# Mutating a nanobody against a response regulatory domain-containing protein

The target is a response regulatory domain-containing protein: MRRCILAIDDSKAIRFLLHTVLGKDYQVVTAPDACSAMFWLAKKNLPDLIIAEPQLPDVQDWELITEFSSSAIYRDIPLIVLSSLDKDATAAKCLKYGIADYYMKPFNPLELSETVQKLLSRVASKLNENEVN

The starting nanobody, numbered sequentially along its chain: QVQLVESGGGVVQPGRSLRLSCAASGFTFSEYDLGWYRQAPGKQRELVAYIHKGGRSTRYADSVKGRFTISRDNSKNTMYLQMNSLKPEDTAVYYCARFDLGSGGEIYWGQGTQVTVSS

The two are predicted to dock like this:
């Protein structure tokens, strides 16, 4: 597997589920909090897609999500939010931060997997388009 | 302007301890994740310890786990690296670093402090 997914969630059950569902097609790296994710990234690792729970024990509010969205390095990496908040709260936050791809927990793992595949295909299409530049 | 100044390096025998300090200025210290990197002669700079802005969440390279402890004191704008049970392979220039994900993932470096572990 060449494509890499960084999955950030403080629930061991969610990290296990994501590794199980996505790990057959992708390299899945899990992190239980923002610090673990940042440490992995600081080793100059770069994922092709990020799945993140925004409510993490070591950050306030959606701080990690906004740092990814504003970063020149990470803002172009597809991001899927897996939210423990209710639908209205999640939608409001995602609208505010420009996040198009999100799920509330509990979520359907097959639907998540299809979104991952779609987003990774869209990135490949964008790279091919930029070859003309 | 961002400034990071390391101190506390020196020459020590194997098995001894050192404590490095990083004095920071020019930014709001409590808002940033910090870390320690090291660079041995002829090697690439490597991350050895990382501390989250909240101060409780830390991570370490496998080569230093259990021997090194990173900490920060936001009231003093200072980060520390306690290095116990030093080995010759710990010999390197040690740099403190500030991570800035919001500015494109830039890493701001200090000038470094030499640690030499030799009999």
């Amino acid at each position: 597997m060449r494509r890499c997914i960084l999955a950030i969630d403080d629930s061991k059950a969610i990290r296990f589920l994501l590794h199980t569902v996505l790990g057959k097609d992708y390299q899945v790296v899990t992190a239980p909090d923002a610090c673990s994710a940042m440490f992995w990234l600081a080793k100059k690792n770069l994922p092709d897609l990020i799945i993140a729970e925004p409510q993490l024990p070591d950050v306030q509010d959606w701080e990690l999500i906004t740092e990814f969205s504003s970063s020149a390095i990470y803002r172009d990496i597809p991001l899927i939010v897996l939210s423990s908040l209710d639908k209205d709260a999640t939608a409001a936050k995602c609208l505010k931060y420009g996040i198009a791809d999100y799920y509330m927990k509990p979520f359907n793992p097959l639907e998540l997997s299809e979104t991952v595949q779609k987003l990774l295909s869209r990135v490949a299409s964008k790279l091919n388009e930029n070859e003309v530049n | 302007q961002v400034q990071l100044v390391e101190s506390g390096g020196g020459v020590v025998q194997p098995g001894r301890s050192l404590r490095l300090s990083c004095a920071a200025s020019g930014f709001t210290f409590s808002e940033y994740d910090l870390g320690w990197y090291r660079q041995a002669p002829g090697k690439q700079r490597e991350l050895v310890a990382y501390i989250h802005k909240g101060g409780r969440s830390t991570r370490y390279a496998d080569s230093v786990k259990g021997r090194f402890t990173i900490s920060r004191d936001n009231s003093k704008n200072t980060m520390y690296l306690q290095m116990n049970s030093l080995k010759p392979e710990d010999t390197a220039v040690y740099y403190c670093a500030r991570f800035d994900l919001g500015s494109g993932g830039e890493i701001y470096w200090g000038q470094g402090t030499q640690v030499t572990v030799s009999s």

All structures and binding effects here come from computation rather than experiment.

## Trial 1: Tyr50→Trp/Arg59→Tyr/Gly104→Met

Predicted binding is weaker with Tyr50→Trp/Arg59→Tyr/Gly104→Met, so the starting design stays. The mutations add aromatic bulk to CDR2, remove a positive charge and give a CDR3 glycine a side chain. Neither design settles into a reliable pose, so contacts cannot explain the drop.

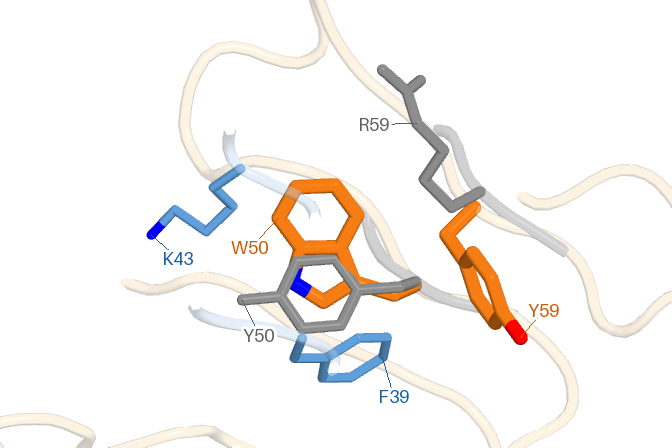
Arg59→Tyr/Tyr50→Trp near target Phe39 and Lys43, with the old binder overlaid on the new pose, old side chains gray, new ones orange and target residues blue. Only one of the repeated predictions is pictured each time, with dashes for its possible hydrogen bonds; some don't hold up in repeat predictions, and the text doesn't count them.

## Trial 2: Tyr50→Phe/Thr58→Arg

Tyr50→Phe/Thr58→Arg ranks about level with the start and is not kept. CDR2 loses two hydroxyls and gains a positive charge, but its placement on the target remains uncertain.

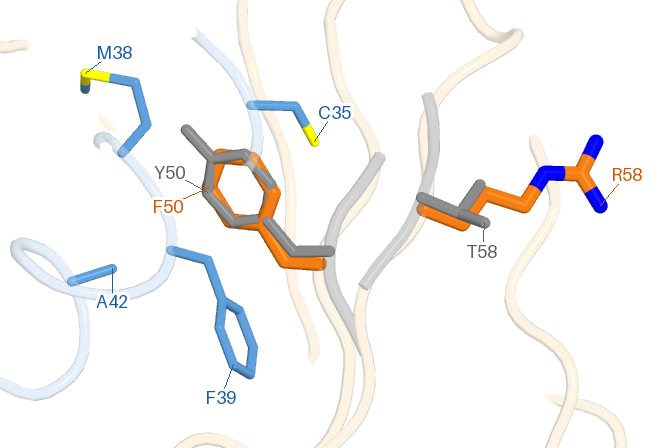
Tyr50→Phe/Thr58→Arg beside target Cys35, Met38, Phe39 and Ala42.

## Trial 3: Tyr50→Phe/Ser57→Met/Arg59→Ala

Predicted affinity is essentially unchanged by Tyr50→Phe/Ser57→Met/Arg59→Ala, and the start remains the best design so far. All three mutations make CDR2 less polar, yet no dependable binding mode emerges.

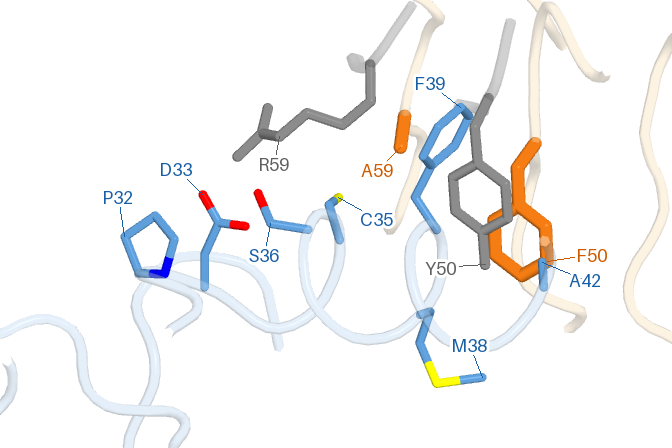
Tyr50→Phe/Arg59→Ala with target residues including Cys35, Ser36, Met38 and Phe39.

## Trial 4: Lys53→Tyr

Lys53→Tyr ranks lower than the start and is dropped. An aromatic ring replaces a flexible, positively charged CDR2 side chain. The charge may be useful, but neither pose is trustworthy enough to identify a partner for it.

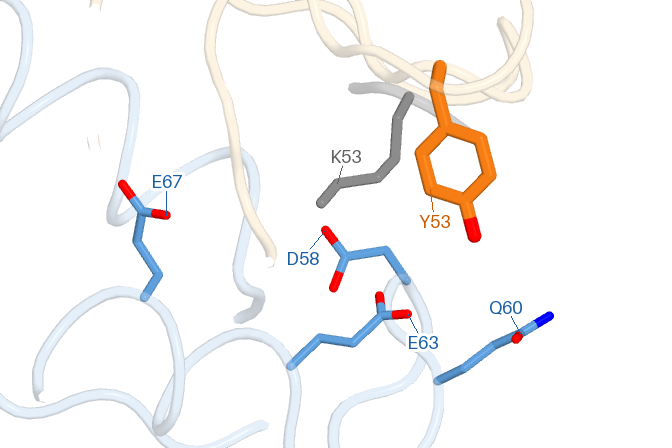
Lys53→Tyr near target Asp58, Gln60, Glu63 and Glu67.

## Trial 5: Tyr50→Ser/Arg59→Gln/Gly102→Tyr

The Tyr50→Ser/Arg59→Gln/Gly102→Tyr variant is expected to be a weaker binder than the start and is set aside. CDR2 gives up a ring and a charge while CDR3 gains a ring. With the pose still unresolved, the cause is unclear.

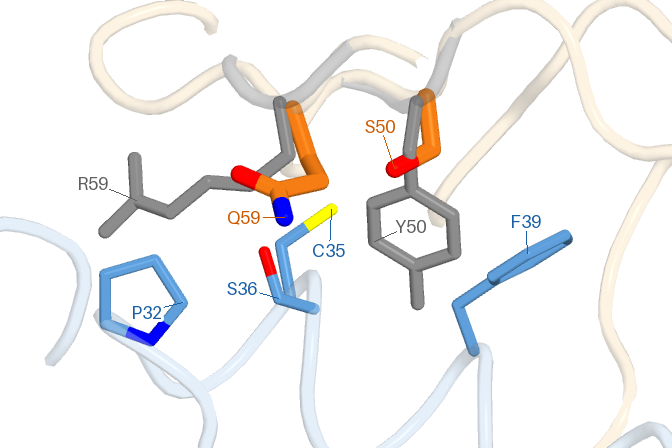
Arg59→Gln/Tyr50→Ser near target Pro32, Cys35, Ser36 and Phe39, with the old binder overlaid on the new pose.

## Trial 6: His52→Leu

With His52→Leu, predicted affinity increases sharply, making this the best design so far. The nanobody now has a well-defined pose, in which Leu52 of CDR2 rests against target Cys35, on a helix, and target Asp58, in a loop.

This single mutation earns the credit. Leucine probably suits the spot because it can cover the fairly nonpolar cysteine without burying histidine's ring nitrogens, which need hydrogen-bond partners.

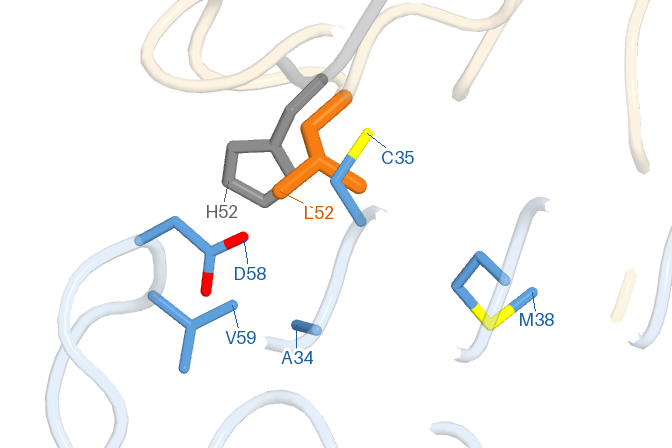
His52→Leu among target Ala34, Cys35, Met38, Asp58 and Val59.

## Trial 7: Leu101→Ile/Gly102→Phe

Added to the Leu52 design, Leu101→Ile/Gly102→Phe is predicted to stabilize the complex, and both CDR3 mutations carry forward. Binder Leu101 lies against target Met38 and Tyr74. Isoleucine keeps those contacts and also reaches target Leu41 and Ala42.

Binder Gly102 only grazes target Ser70 and Ser71, whereas phenylalanine nestles among target Met38, Glu67, Phe68, Ser71 and Tyr74. The backbone hydrogen bond to target Ser71 moves from binder position 101 to 102, and framework Leu47 loses contact with target Ala42. Better filling of this largely hydrophobic patch likely explains the gain, though the two mutations cannot be separated here.

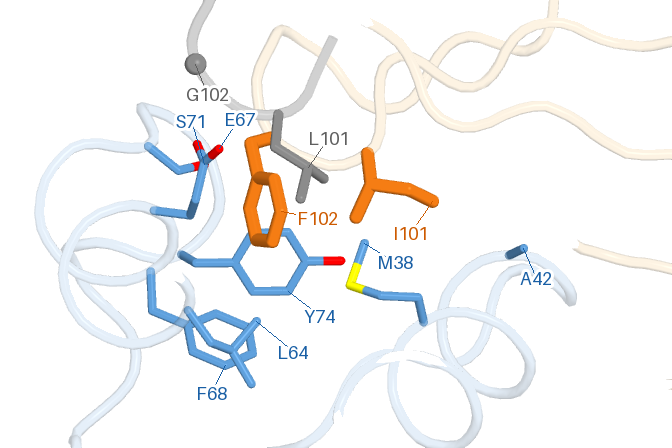
Leu101→Ile/Gly102→Phe with target residues including Met38, Ala42, Phe68, Ser71 and Tyr74.

## Trial 8: Tyr50→Val/Arg56→Leu/Thr58→Met

Tyr50→Val/Arg56→Leu/Thr58→Met ranks far lower than the best design so far and is discarded. Binder Tyr50 spans target Met38, Phe39 and Ala42, while the shorter valine reaches only Phe39. Binder position 56 loses its faint contact with target Pro57 and Gln60, and binder position 58 still just brushes target Cys35.

Binder Leu52 also comes away from target Asp58, and binder Ile101 from target Met38. Losing the tyrosine is a plausible cause, but this trial does not isolate it.

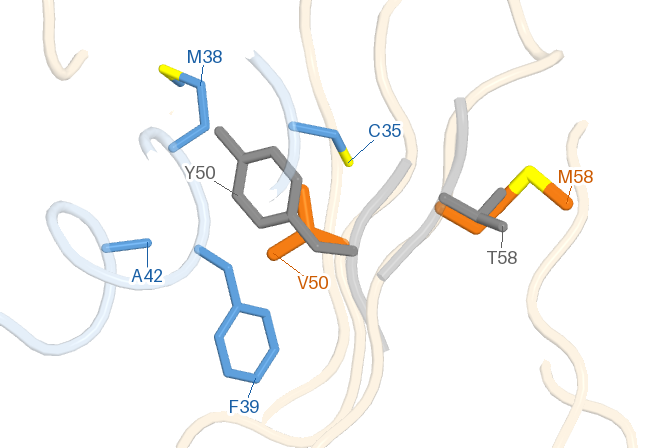
Tyr50→Val/Thr58→Met facing target Cys35, Met38, Phe39 and Ala42.

## Trial 9: Asp33→Glu/Arg59→Tyr

Predicted binding is much weaker after Asp33→Glu/Arg59→Tyr, so neither is kept. In CDR1, Asp33 hardly reaches target Met38, while the longer glutamate presses against it. Binder position 59 contacts target Ser36 and Phe39 with either side chain.

Elsewhere, binder Tyr50 gains target Cys35 and binder Ile101 loses target Leu41. These modest shifts do not readily explain so large a drop, although pushing a carboxylate against a nonpolar methionine may contribute.

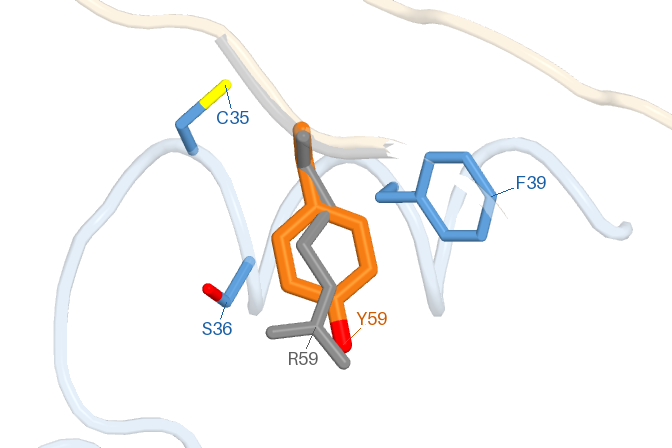
Arg59→Tyr beside target Cys35, Ser36 and Phe39.

## Trial 10: Tyr50→Trp/Phe99→Arg/Phe102→Leu

Tyr50→Trp/Phe99→Arg/Phe102→Leu is predicted to destabilize the complex greatly and is rejected. Despite its size, binder Trp50 loses target Met38. Binder Arg99 keeps phenylalanine's contact with target Ala42 and adds a hydrogen bond to its backbone, but brings charge to a nonpolar spot.

Binder Leu102 gives up target Met38, Phe68 and Tyr74 while gaining a backbone hydrogen bond with target Ala72. Binder Ile101 loses target Leu41, and binder Leu47 regains target Ala42. The added hydrogen bonds apparently cannot make up for the lost hydrophobic packing.

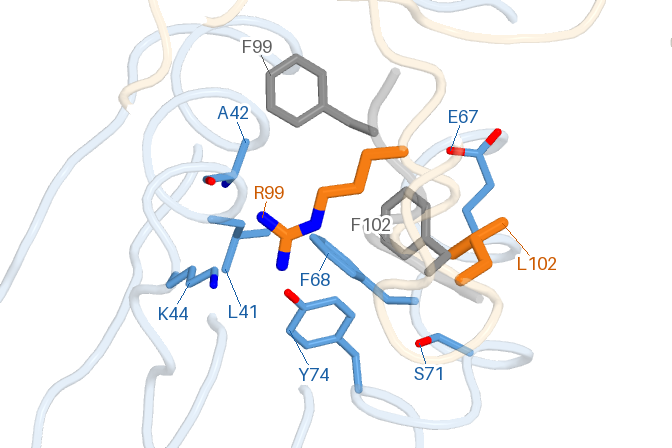
Phe102→Leu/Phe99→Arg with target residues including Ala42, Glu67, Phe68, Ser71 and Tyr74.

## Trial 11: Tyr50→Phe

Predicted affinity decreases steeply with Tyr50→Phe alone, so tyrosine stays. The ring still meets target Met38, Phe39 and Ala42 and even adds Cys35, so the contacts do not account for the result.

The hydroxyl seems to matter, perhaps by supporting the nanobody's own loops. Trials 2 and 3 include this mutation with no net penalty, but alongside other changes and without a settled interface to disturb.

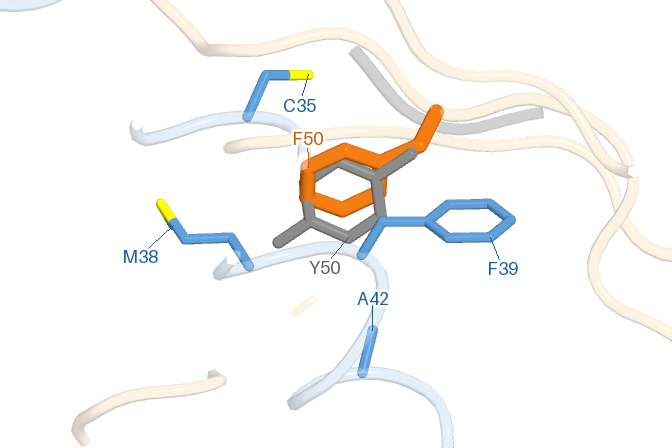
Tyr50→Phe against target Cys35, Met38, Phe39 and Ala42.

## Trial 12: Asp33→Leu

Asp33→Leu is expected to give a far weaker binder and is not adopted. The binder's aspartate only skims target Met38, yet with leucine the complex no longer has a reliable pose.

Such a light contact cannot explain the loss. Together with the glutamate variant in trial 9, it suggests that a short acidic side chain here may help organize the binding loops.

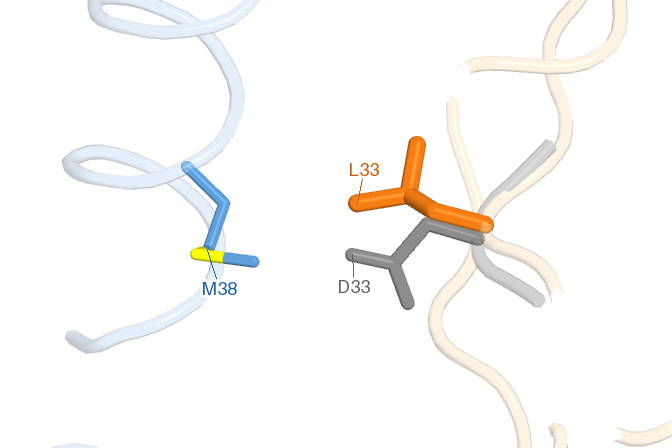
Asp33→Leu near target Met38.

## Trial 13: Gly54→Asn/Thr58→Ser/Gly105→Asn

Gly54→Asn/Thr58→Ser/Gly105→Asn ranks higher and replaces the trial 7 variant as the best design so far. Binder Gly54 has no steady contact, whereas asparagine hydrogen-bonds to the backbone of target Asp58. Binder position 105 goes from lightly brushing target Lys44 and Ile73 to making a hydrogen bond to Lys44 through its own backbone.

Binder Ser58, like threonine, scarcely meets target Cys35. The new bonds to target loops are the likeliest source of the gain, though no mutation is tested alone.

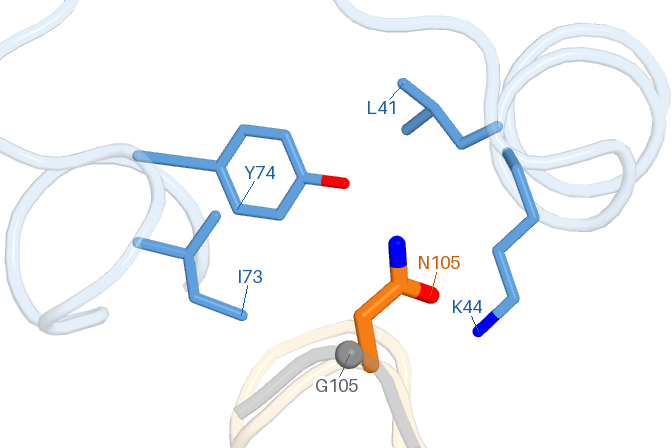
Gly105→Asn near target Leu41, Lys44, Ile73 and Tyr74.

## Trial 14: Ser58→Ala

Ser58→Ala leaves predicted binding about the same, and serine is retained. Both side chains make only glancing contact with target Cys35, suggesting that this hydroxyl contributes little.

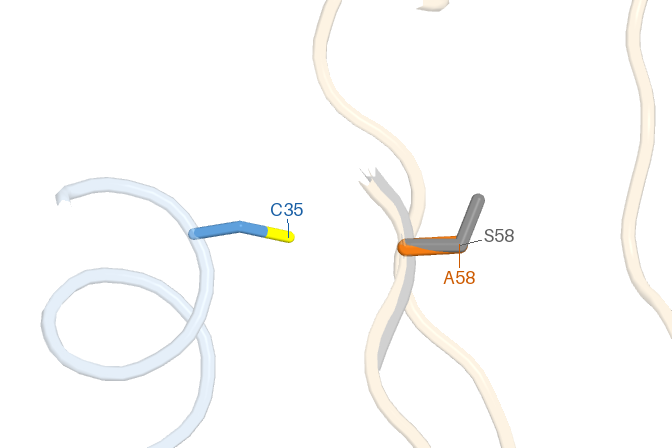
Ser58→Ala beside target Cys35.

## Trial 15: Lys53→Arg/Ser58→Ala/Phe102→Leu

Predicted affinity decreases with Lys53→Arg/Ser58→Ala/Phe102→Leu, and the set is dropped. Arginine preserves lysine's salt bridge to target Glu67, and binder Ala58, neutral by itself, still only skirts target Cys35.

Binder Leu102 trades phenylalanine's broad packing for contact with target Ser70 and a backbone hydrogen bond with target Ala72. Binder Ile101 takes over the bond to target Ser71 but loses target Leu41 and Ala42, the latter picked up by binder Leu47. Binder Asn105 loses its bond to target Lys44. Removing the ring is the likeliest cause, consistent with trial 10, though neither trial isolates it.

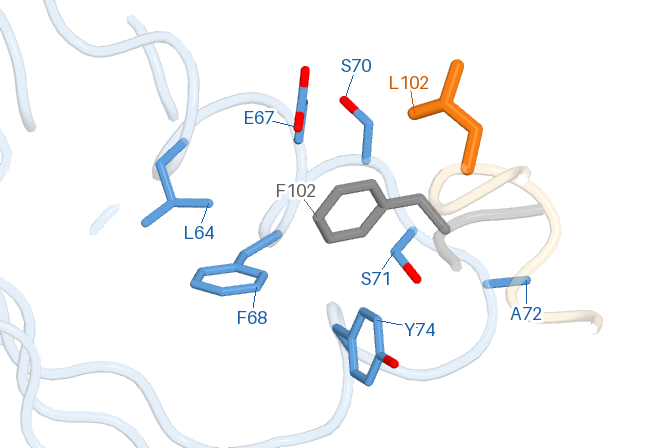
Phe102→Leu with target residues including Glu67, Phe68, Ser70, Ala72 and Tyr74.

## The overall best design and what the target favors

The trial 13 design is the overall best, ranking far higher than the start: QVQLVESGGGVVQPGRSLRLSCAASGFTFSEYDLGWYRQAPGKQRELVAYILKNGRSSRYADSVKGRFTISRDNSKNTMYLQMNSLKPEDTAVYYCARFDIFSGNEIYWGQGTQVTVSS

It carries His52→Leu/Gly54→Asn/Thr58→Ser/Leu101→Ile/Gly102→Phe/Gly105→Asn and has a confidently predicted interface.

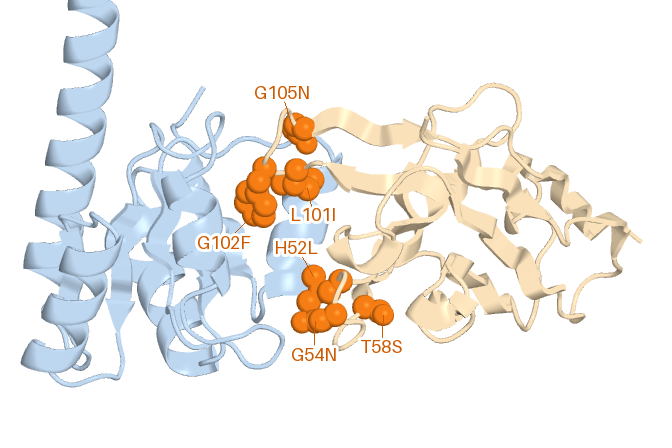
The final complex, with the target pale blue, the binder pale orange and side chains that differ from the start as orange spheres.

The predictions favor hydrophobic coverage of the target helix from Cys35 to Ala42 and the neighboring Phe68 and Tyr74. On the binder, that means aliphatic Leu52, the clearest single gain, and Ile101, together with aromatic Tyr50, Phe99 and Phe102.

Around this core, the favored design makes polar contacts. Binder Lys53 pairs with target Glu67, binder Asn54 and Ser57 bond to target Asp58, and binder Arg59 bonds to target Ser36. Framework Tyr37 bonds to the backbone of target Ala42, and the backbone of binder Asn105 to target Lys44. Binder position 58 accepts serine or alanine.

The predictions argue against replacing binder Tyr50, even with phenylalanine, or binder Asp33, however marginal its contact looks. Less directly, they disfavor shrinking binder Phe102 to leucine or giving up hydrophobic packing in exchange for extra hydrogen bonds.